Mutating a nanobody against Burkholderia ArfA

The target was the peptidoglycan-binding protein ArfA from the Burkholderia cepacia complex, possibly just one domain of it. All structures and binding outcomes here were computed, and none was measured.

Target sequence: MLSERADHTYSQVSVTGFTDSVGSDDYNLALSKRRAESVAAYLKAHGLKTDSLTVTGRGKADPVASNATPEGRATNRRVEISLTR

Starting nanobody: QVQLQESGGGLVQAGGSLRLSCAASGQSFSKYDMGWFRQAPGKEREFVALISNSGDRAYYADSVQGRFTISRDNAETTVYLQMNSLKPEDTAVYYCAAIDLSLLLSGEPEEYWGQGTQVTVSS

Modelled complex:
């Protein structure tokens, strides 16, 4: 991901967290935001530099797999990272 | 692994205040996000508050926003819930939880739970 330190500068970075459908909306929003914040902190600790960092929690919005199965729920528990130079 | 013990529950009049404490023992308290949840009889467990591992971010359920404050003291390995303006609907067993997000990109977070402390708010 961040393999060369001289090339870790981006104009925009977006880190967005998600959950599966289990649990309350309030908790899932908090949890997804915390997941995104943890990833953003990791990236910054490993050389990420950016003019614009957006960290968002979407809770159980935007599933990418079925919430009816354990495998689908595991896929939905994710963090998406967008890097723009 | 971490063990959690809640305290500070009790009977209080509506409008009153209580402060719950959760003492942690075991390894690496400072890596965990800490949370409070509650369960009234016959109801599902409800999220109350969450505080980040560093303590710089706190999150609240809508029903307690503005009345409850979560805080943590990493040196004493303790998390607190200050509950003000208590209402009868706040009556529940309150549980402390430790959430390990260190495996965020590769797995499910690990969770550890206390045994709970009863809060009863009378009119």
């Amino acid at each position: 991901m961040l393999s060369e330190r001289a090339d870790h500068t981006y104009s925009q970075v977006s880190v967005t967290g998600f959950t599966d459908s289990v649990g309350s909306d309030d908790y899932n929003l908090a949890l997804s935001k915390r997941r995104a914040e943890s990833v953003a902190a990791y990236l910054k600790a490993h050389g990420l530099k950016t003019d614009s960092l957006t960290v968002t929690g979407r809770g159980k919005a935007d599933p990418v797999a079925s919430n009816a199965t354990p495998e689908g729920r595991a896929t939905n528990r994710r963090v998406e990272i967008s890097l723009t130079r | 692994q971490v063990q959690l013990q809640e305290s500070g529950g009790g009977l209080v009049q509506a409008g009153g205040s209580l402060r719950l404490s959760c003492a942690a023992s075991g390894q690496s308290f400072s890596k965990y996000d800490m949370g409070w949840f509650r369960q009234a009889p016959g109801k599902e467990r409800e999220f109350v508050a969450l505080i980040s591992n560093s303590g710089d971010r706190a999150y609240y359920a809508d029903s307690v926003q503005g009345r409850f404050t979560i805080s943590r003291d990493n040196a004493e390995t303790t998390v607190y819930l200050q509950m003000n303006s208590l209402k009868p609907e706040d009556t529940a067993v309150y549980y402390c939880a430790a959430i390990d997000l260190s495996l965020l990109l590769s797995g499910e977070p690990e969770e550890y739970w206390g045994q709970g402390t009863q809060v009863t708010v009378s009119s």

Numbering runs sequentially along each chain, without an antibody scheme.

The starting design lay along a target helix. The binder's framework residues F37 and F47 covered target Y27, with F47 also reaching D26 and A30. D33 in CDR1 formed a salt bridge with target R34. In CDR2, R57 and Y59 both engaged target E37. In CDR3, I99 touched target Y27, L101 rested on target L31 and R34, and E108 paired with target R77. Below, mutations are always in the binder, and "the template" means the best design at that point.

1. R57N+L105V left the predicted hold on the target looser than in the starting design. No reliable pose emerged. R57 had formed a salt bridge with target E37, which a short, neutral asparagine could not reproduce. L105 in CDR3 had no stable contact, so the lost charge was the likelier cause.

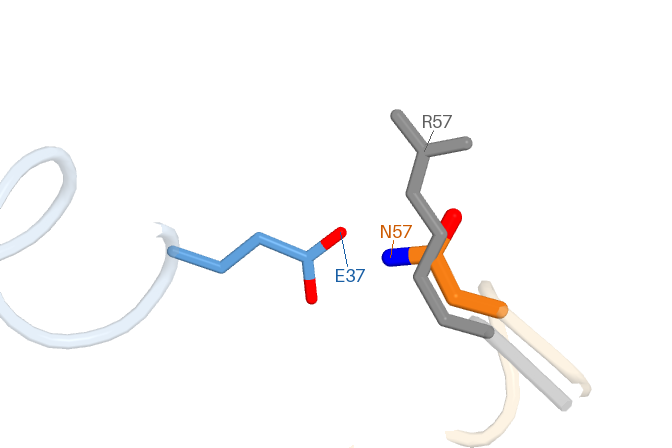
R57N beside target E37, with the old side chain gray, the new one orange and target residues blue. These views use one predicted model apiece and draw its polar contacts as dashes; the text goes by what most predictions agree on, which may be fewer bonds.

2. The predicted effect of S52T+L104Y on binding was negative, and the pose was uncertain. S52 in CDR2 had sat against target R34, while L104 in CDR3 only grazed target R35. Both mutations added bulk, but the contacts did not show which mattered.

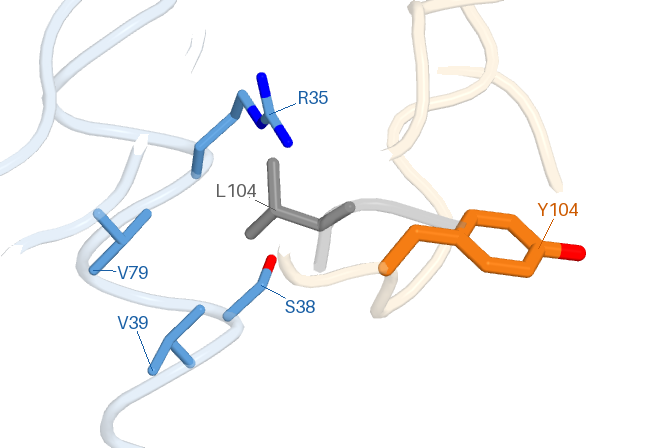
L104Y with target R35, S38, V39 and V79.

3. The modelled interaction between the target and the L101Q+E108R variant benefited, making this the template. R108 gave up the salt bridge to target R77 and instead hydrogen-bonded to target N28 and the backbone of V22. Q101 kept target L31 but lost R34. Nearby, the binder's P109 settled on target L31 and its E111 hydrogen-bonded to target Y27, while its L50 left target A30. The new CDR3 contacts may have outweighed the losses, though neither mutation was tested alone.

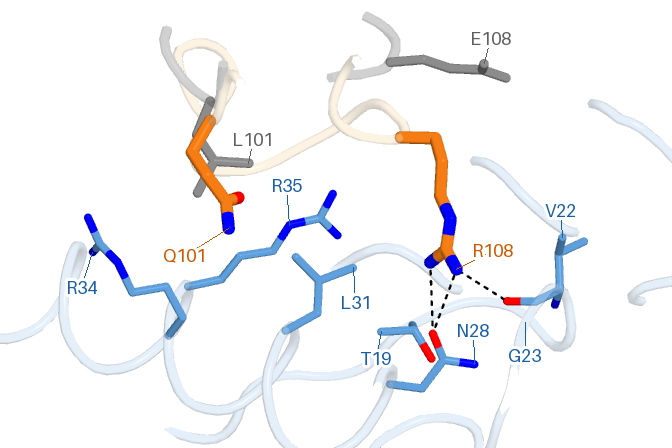
E108R and L101Q, with the old binder laid onto the new pose, near target V22, N28, L31 and R34.

4. Next came D33F+Y59L, which appeared in the model to impair binding severely, leaving no dependable pose. Phenylalanine removed the charge that had paired with target R34. Leucine replaced a ring that had lain across target A30, K33 and R34 and hydrogen-bonded to E37. Either loss could have been costly.

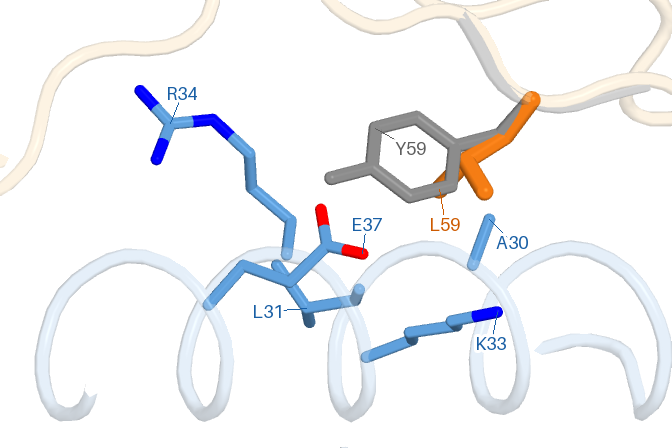
Y59L laid onto the earlier design's pose, with target A30, L31, K33, R34 and E37.

5. With R57Y+Y59F in place, the binder was predicted to fall far short of the template and could not be placed with confidence. Phenylalanine kept the ring at 59 but lacked the hydroxyl, and tyrosine at 57 lacked the positive charge. Removing both polar links to target E37 together probably explained the drop.

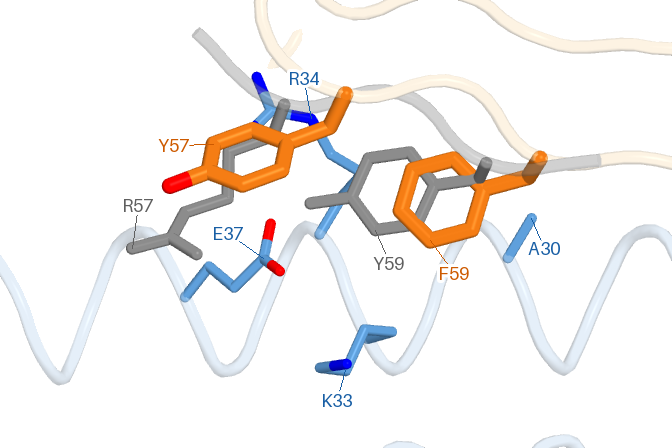
Y59F and R57Y with target A30, K33, R34 and E37.

6. The model estimated that N53D+R108Q diminished binding. In CDR2, D53 turned a hydrogen bond with target R34 into a salt bridge, which looked favorable on paper. However, Q108 lost the hydrogen bonds to target V22 and N28 and merely brushed D20 and R77, and the binder's P109 came off target L31. The shorter side chain at 108 seemed the more likely liability.

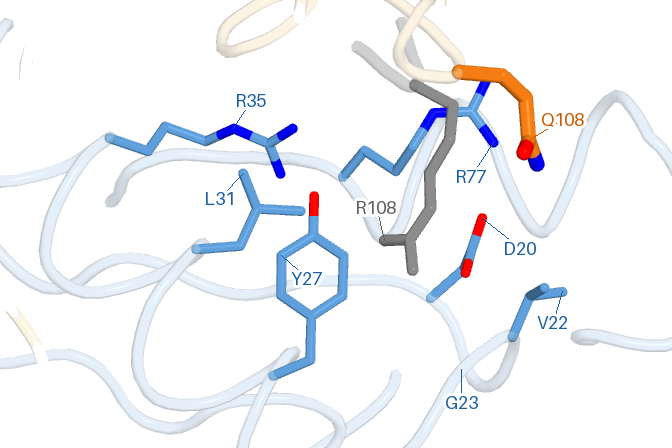
R108Q with target residues including D20, V22, L31 and R77.

7. Y59R+R108K left the computed hold much looser than the template's, with no trustworthy pose. Arginine at 59 replaced the flat ring with a positive charge close to target K33 and R34. Lysine kept the charge at 108 but lacked arginine's broad hydrogen-bonding head, so it could not be assumed to replace the links to target V22 and N28.

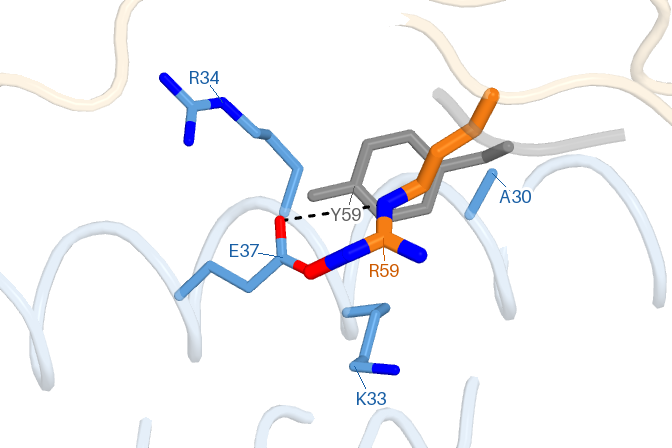
Y59R with target A30, K33, R34 and E37.

8. The predicted effect of S52R+I99L was strongly negative, and the pose was unresolved. The small serine had sat against target R34, where a long cation could cause both crowding and repulsion. I99 had only skimmed target Y27 in the template, making its conservative replacement the lesser suspect.

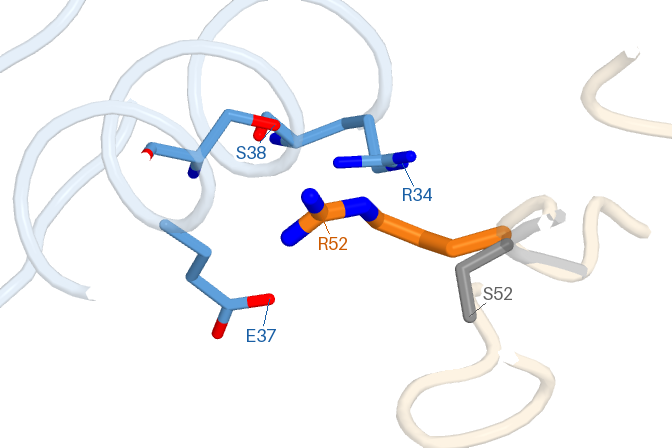
S52R laid onto the earlier design's pose, with target R34, E37 and S38.

9. The modelled interaction between the target and the L105I+R108E variant suffered. I105 lost leucine's faint contact with target R77 and R78. E108 dropped the hydrogen bonds to target V22 and N28 without recovering the original salt bridge to R77. The binder's L50 regained target A30, but its P109 again left target L31. As in variant 6, this pointed toward arginine at 108.

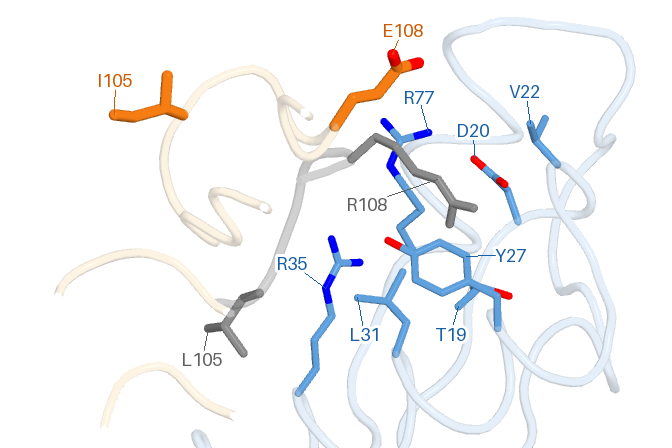
R108E and L105I with target residues including D20, V22, L31 and R77.

10. The next variant, Y59L+G107F, appeared to impair predicted binding badly and gave no convincing pose. Leucine again removed the ring and hydroxyl from the target helix. G107 in CDR3 had lightly touched target R35 and R77, and phenylalanine might have crowded them. Every variant lacking Y59 had fared very poorly, although each carried a second mutation.

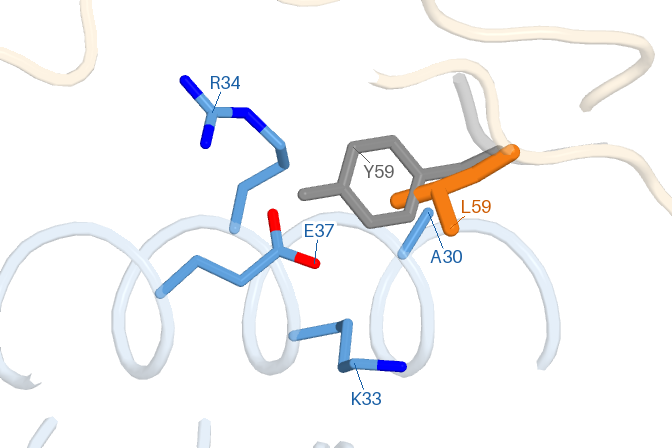
Y59L with target A30, K33, R34 and E37.

11. With D33K+I99A in place, the binder was expected to underperform the template by a wide margin, and its placement was uncertain. Lysine put a positive charge where aspartate had paired with target R34, presumably turning attraction into repulsion. Alanine also trimmed a side chain that had been just within reach of target Y27.

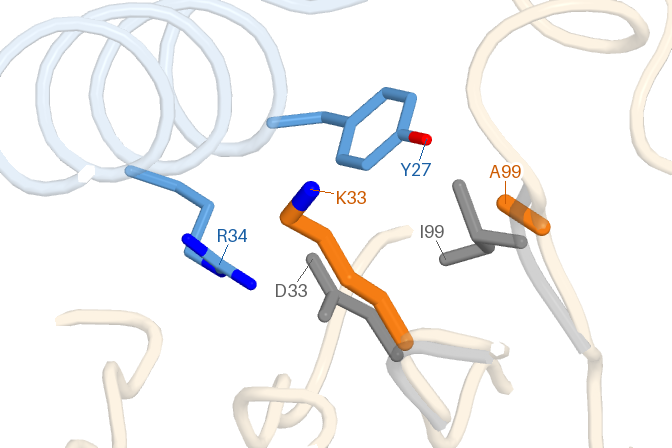
D33K and I99A laid onto the earlier design's pose, with target Y27 and R34.

12. The model estimated that S106P+G107N boosted binding, and this became the template. Both CDR3 positions had only grazed target R35 and R77. P106 now made a backbone hydrogen bond with target R77, while N107 stayed in light contact, and the binder's L50 returned to target A30. Proline restricts the backbone and glycine is unusually flexible, so the pair may have steadied the loop in a useful shape.

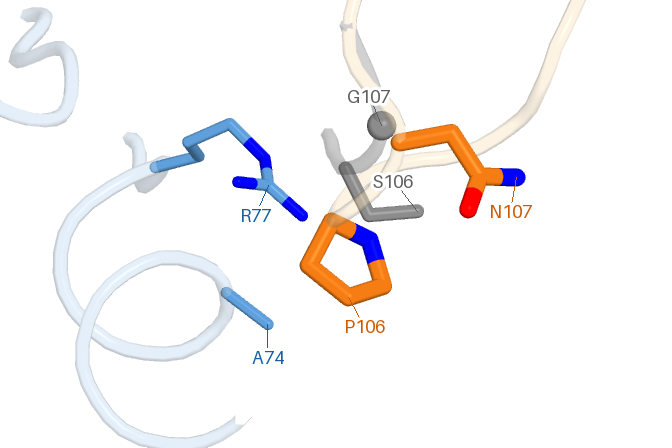
S106P and G107N with target A74 and R77.

13. D33E+S52R left the predicted hold far looser, without a reliable pose. Glutamate kept the charge that paired with target R34 but lengthened the side chain. Arginine at 52 again replaced serine beside that same target arginine. Since S52R also featured in variant 8, this result said little about glutamate alone.

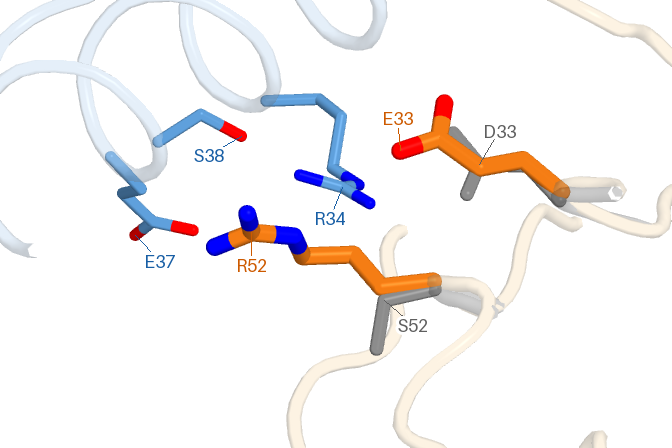
D33E and S52R laid onto the earlier design's pose, with target R34, E37 and S38.

14. The computed effect of I99V+L104G on binding was positive, and both were carried forward. V99 touched target Y27 less than isoleucine had, position 104 had no stable contact before or after, and the binder's L50 left target A30. The gains lay nearby: the binder's L105 packed against target R77 and V79, and its N107 made a backbone hydrogen bond with target R35. Glycine may have let the loop bend closer.

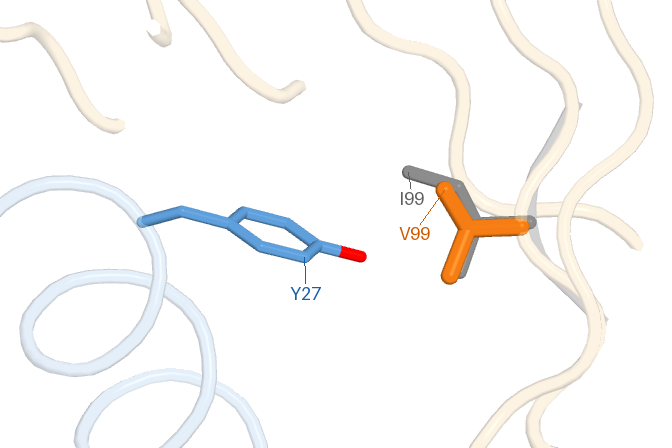
I99V with target Y27.

15. The modelled interaction between the target and the S52D+S102N variant was essentially unaffected, so the template stayed. D52 rested on target R34 as serine had. In CDR3, N102 gained a faint contact with target R35, and Q101 made a backbone hydrogen bond to it. However, the binder's L105 came away from target R35, R77 and R78, so gains and losses may have cancelled.

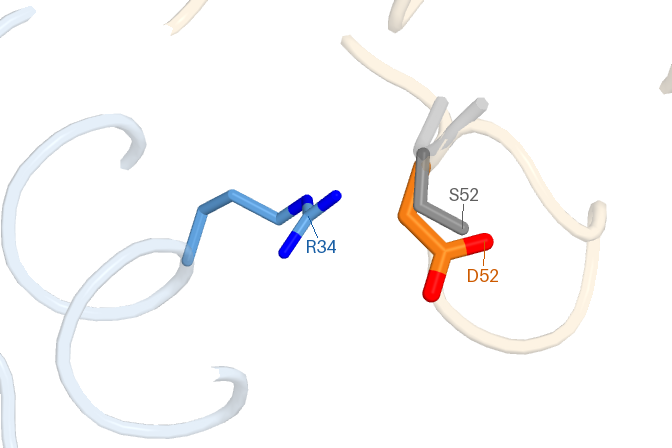
S52D with target R34.

16. The model then took on S52D+Q101L, which appeared to enhance binding and became the template. Restoring leucine at 101 traded a hydrogen bond to target R35 for packing on target L31 and R34. D52 stayed against target R34, while the binder's N53 lost its hydrogen bond there. Comparison with variant 15 suggested that leucine helped, although S102N also differed between them.

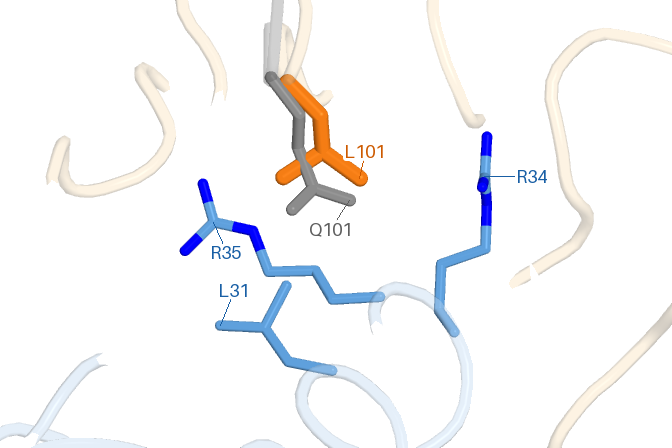
Q101L with target L31, R34 and R35.

Variant 16 was the best overall, with a confidently modelled interface and far better predicted binding than the start. It carried S52D+I99V+L104G+S106P+G107N+E108R.

Final nanobody: QVQLQESGGGLVQAGGSLRLSCAASGQSFSKYDMGWFRQAPGKEREFVALIDNSGDRAYYADSVQGRFTISRDNAETTVYLQMNSLKPEDTAVYYCAAVDLSLGLPNRPEEYWGQGTQVTVSS

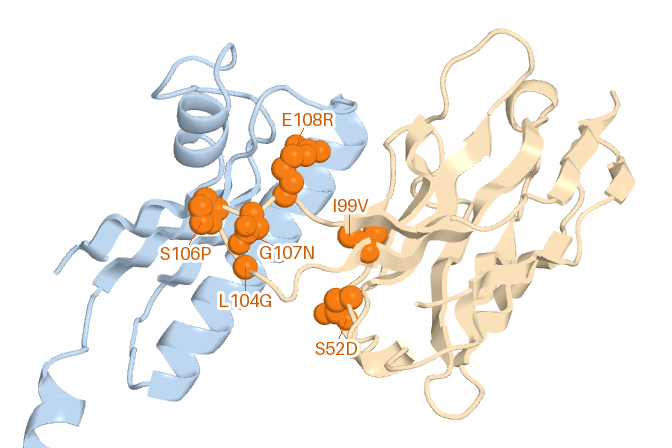
The final complex, with the target pale blue, the binder pale orange and side chains differing from the start as orange spheres.

On the target's helix, the predictions favored aspartate at binder position 33 for target R34, arginine at 57 for target E37, and tyrosine at 59 across target A30, K33 and R34. The binder's F37 and F47, never varied, covered target Y27, and its E111 hydrogen-bonded there. Serine or aspartate suited position 52, and leucine at 101 suited target L31 and the stalk of R34.

In the rest of CDR3, the predictions favored glycine at 104, leucine at 105 against target R35 and R77 to V79, and P106 and N107 for backbone hydrogen bonds. Arginine was preferred at 108, where it ended in a salt bridge with target D20 despite lying near target R77. The predictions argued against positive charge at binder positions 33 and 52, and against replacing R57, Y59 or R108, with the caution that all these mutations were tested in pairs.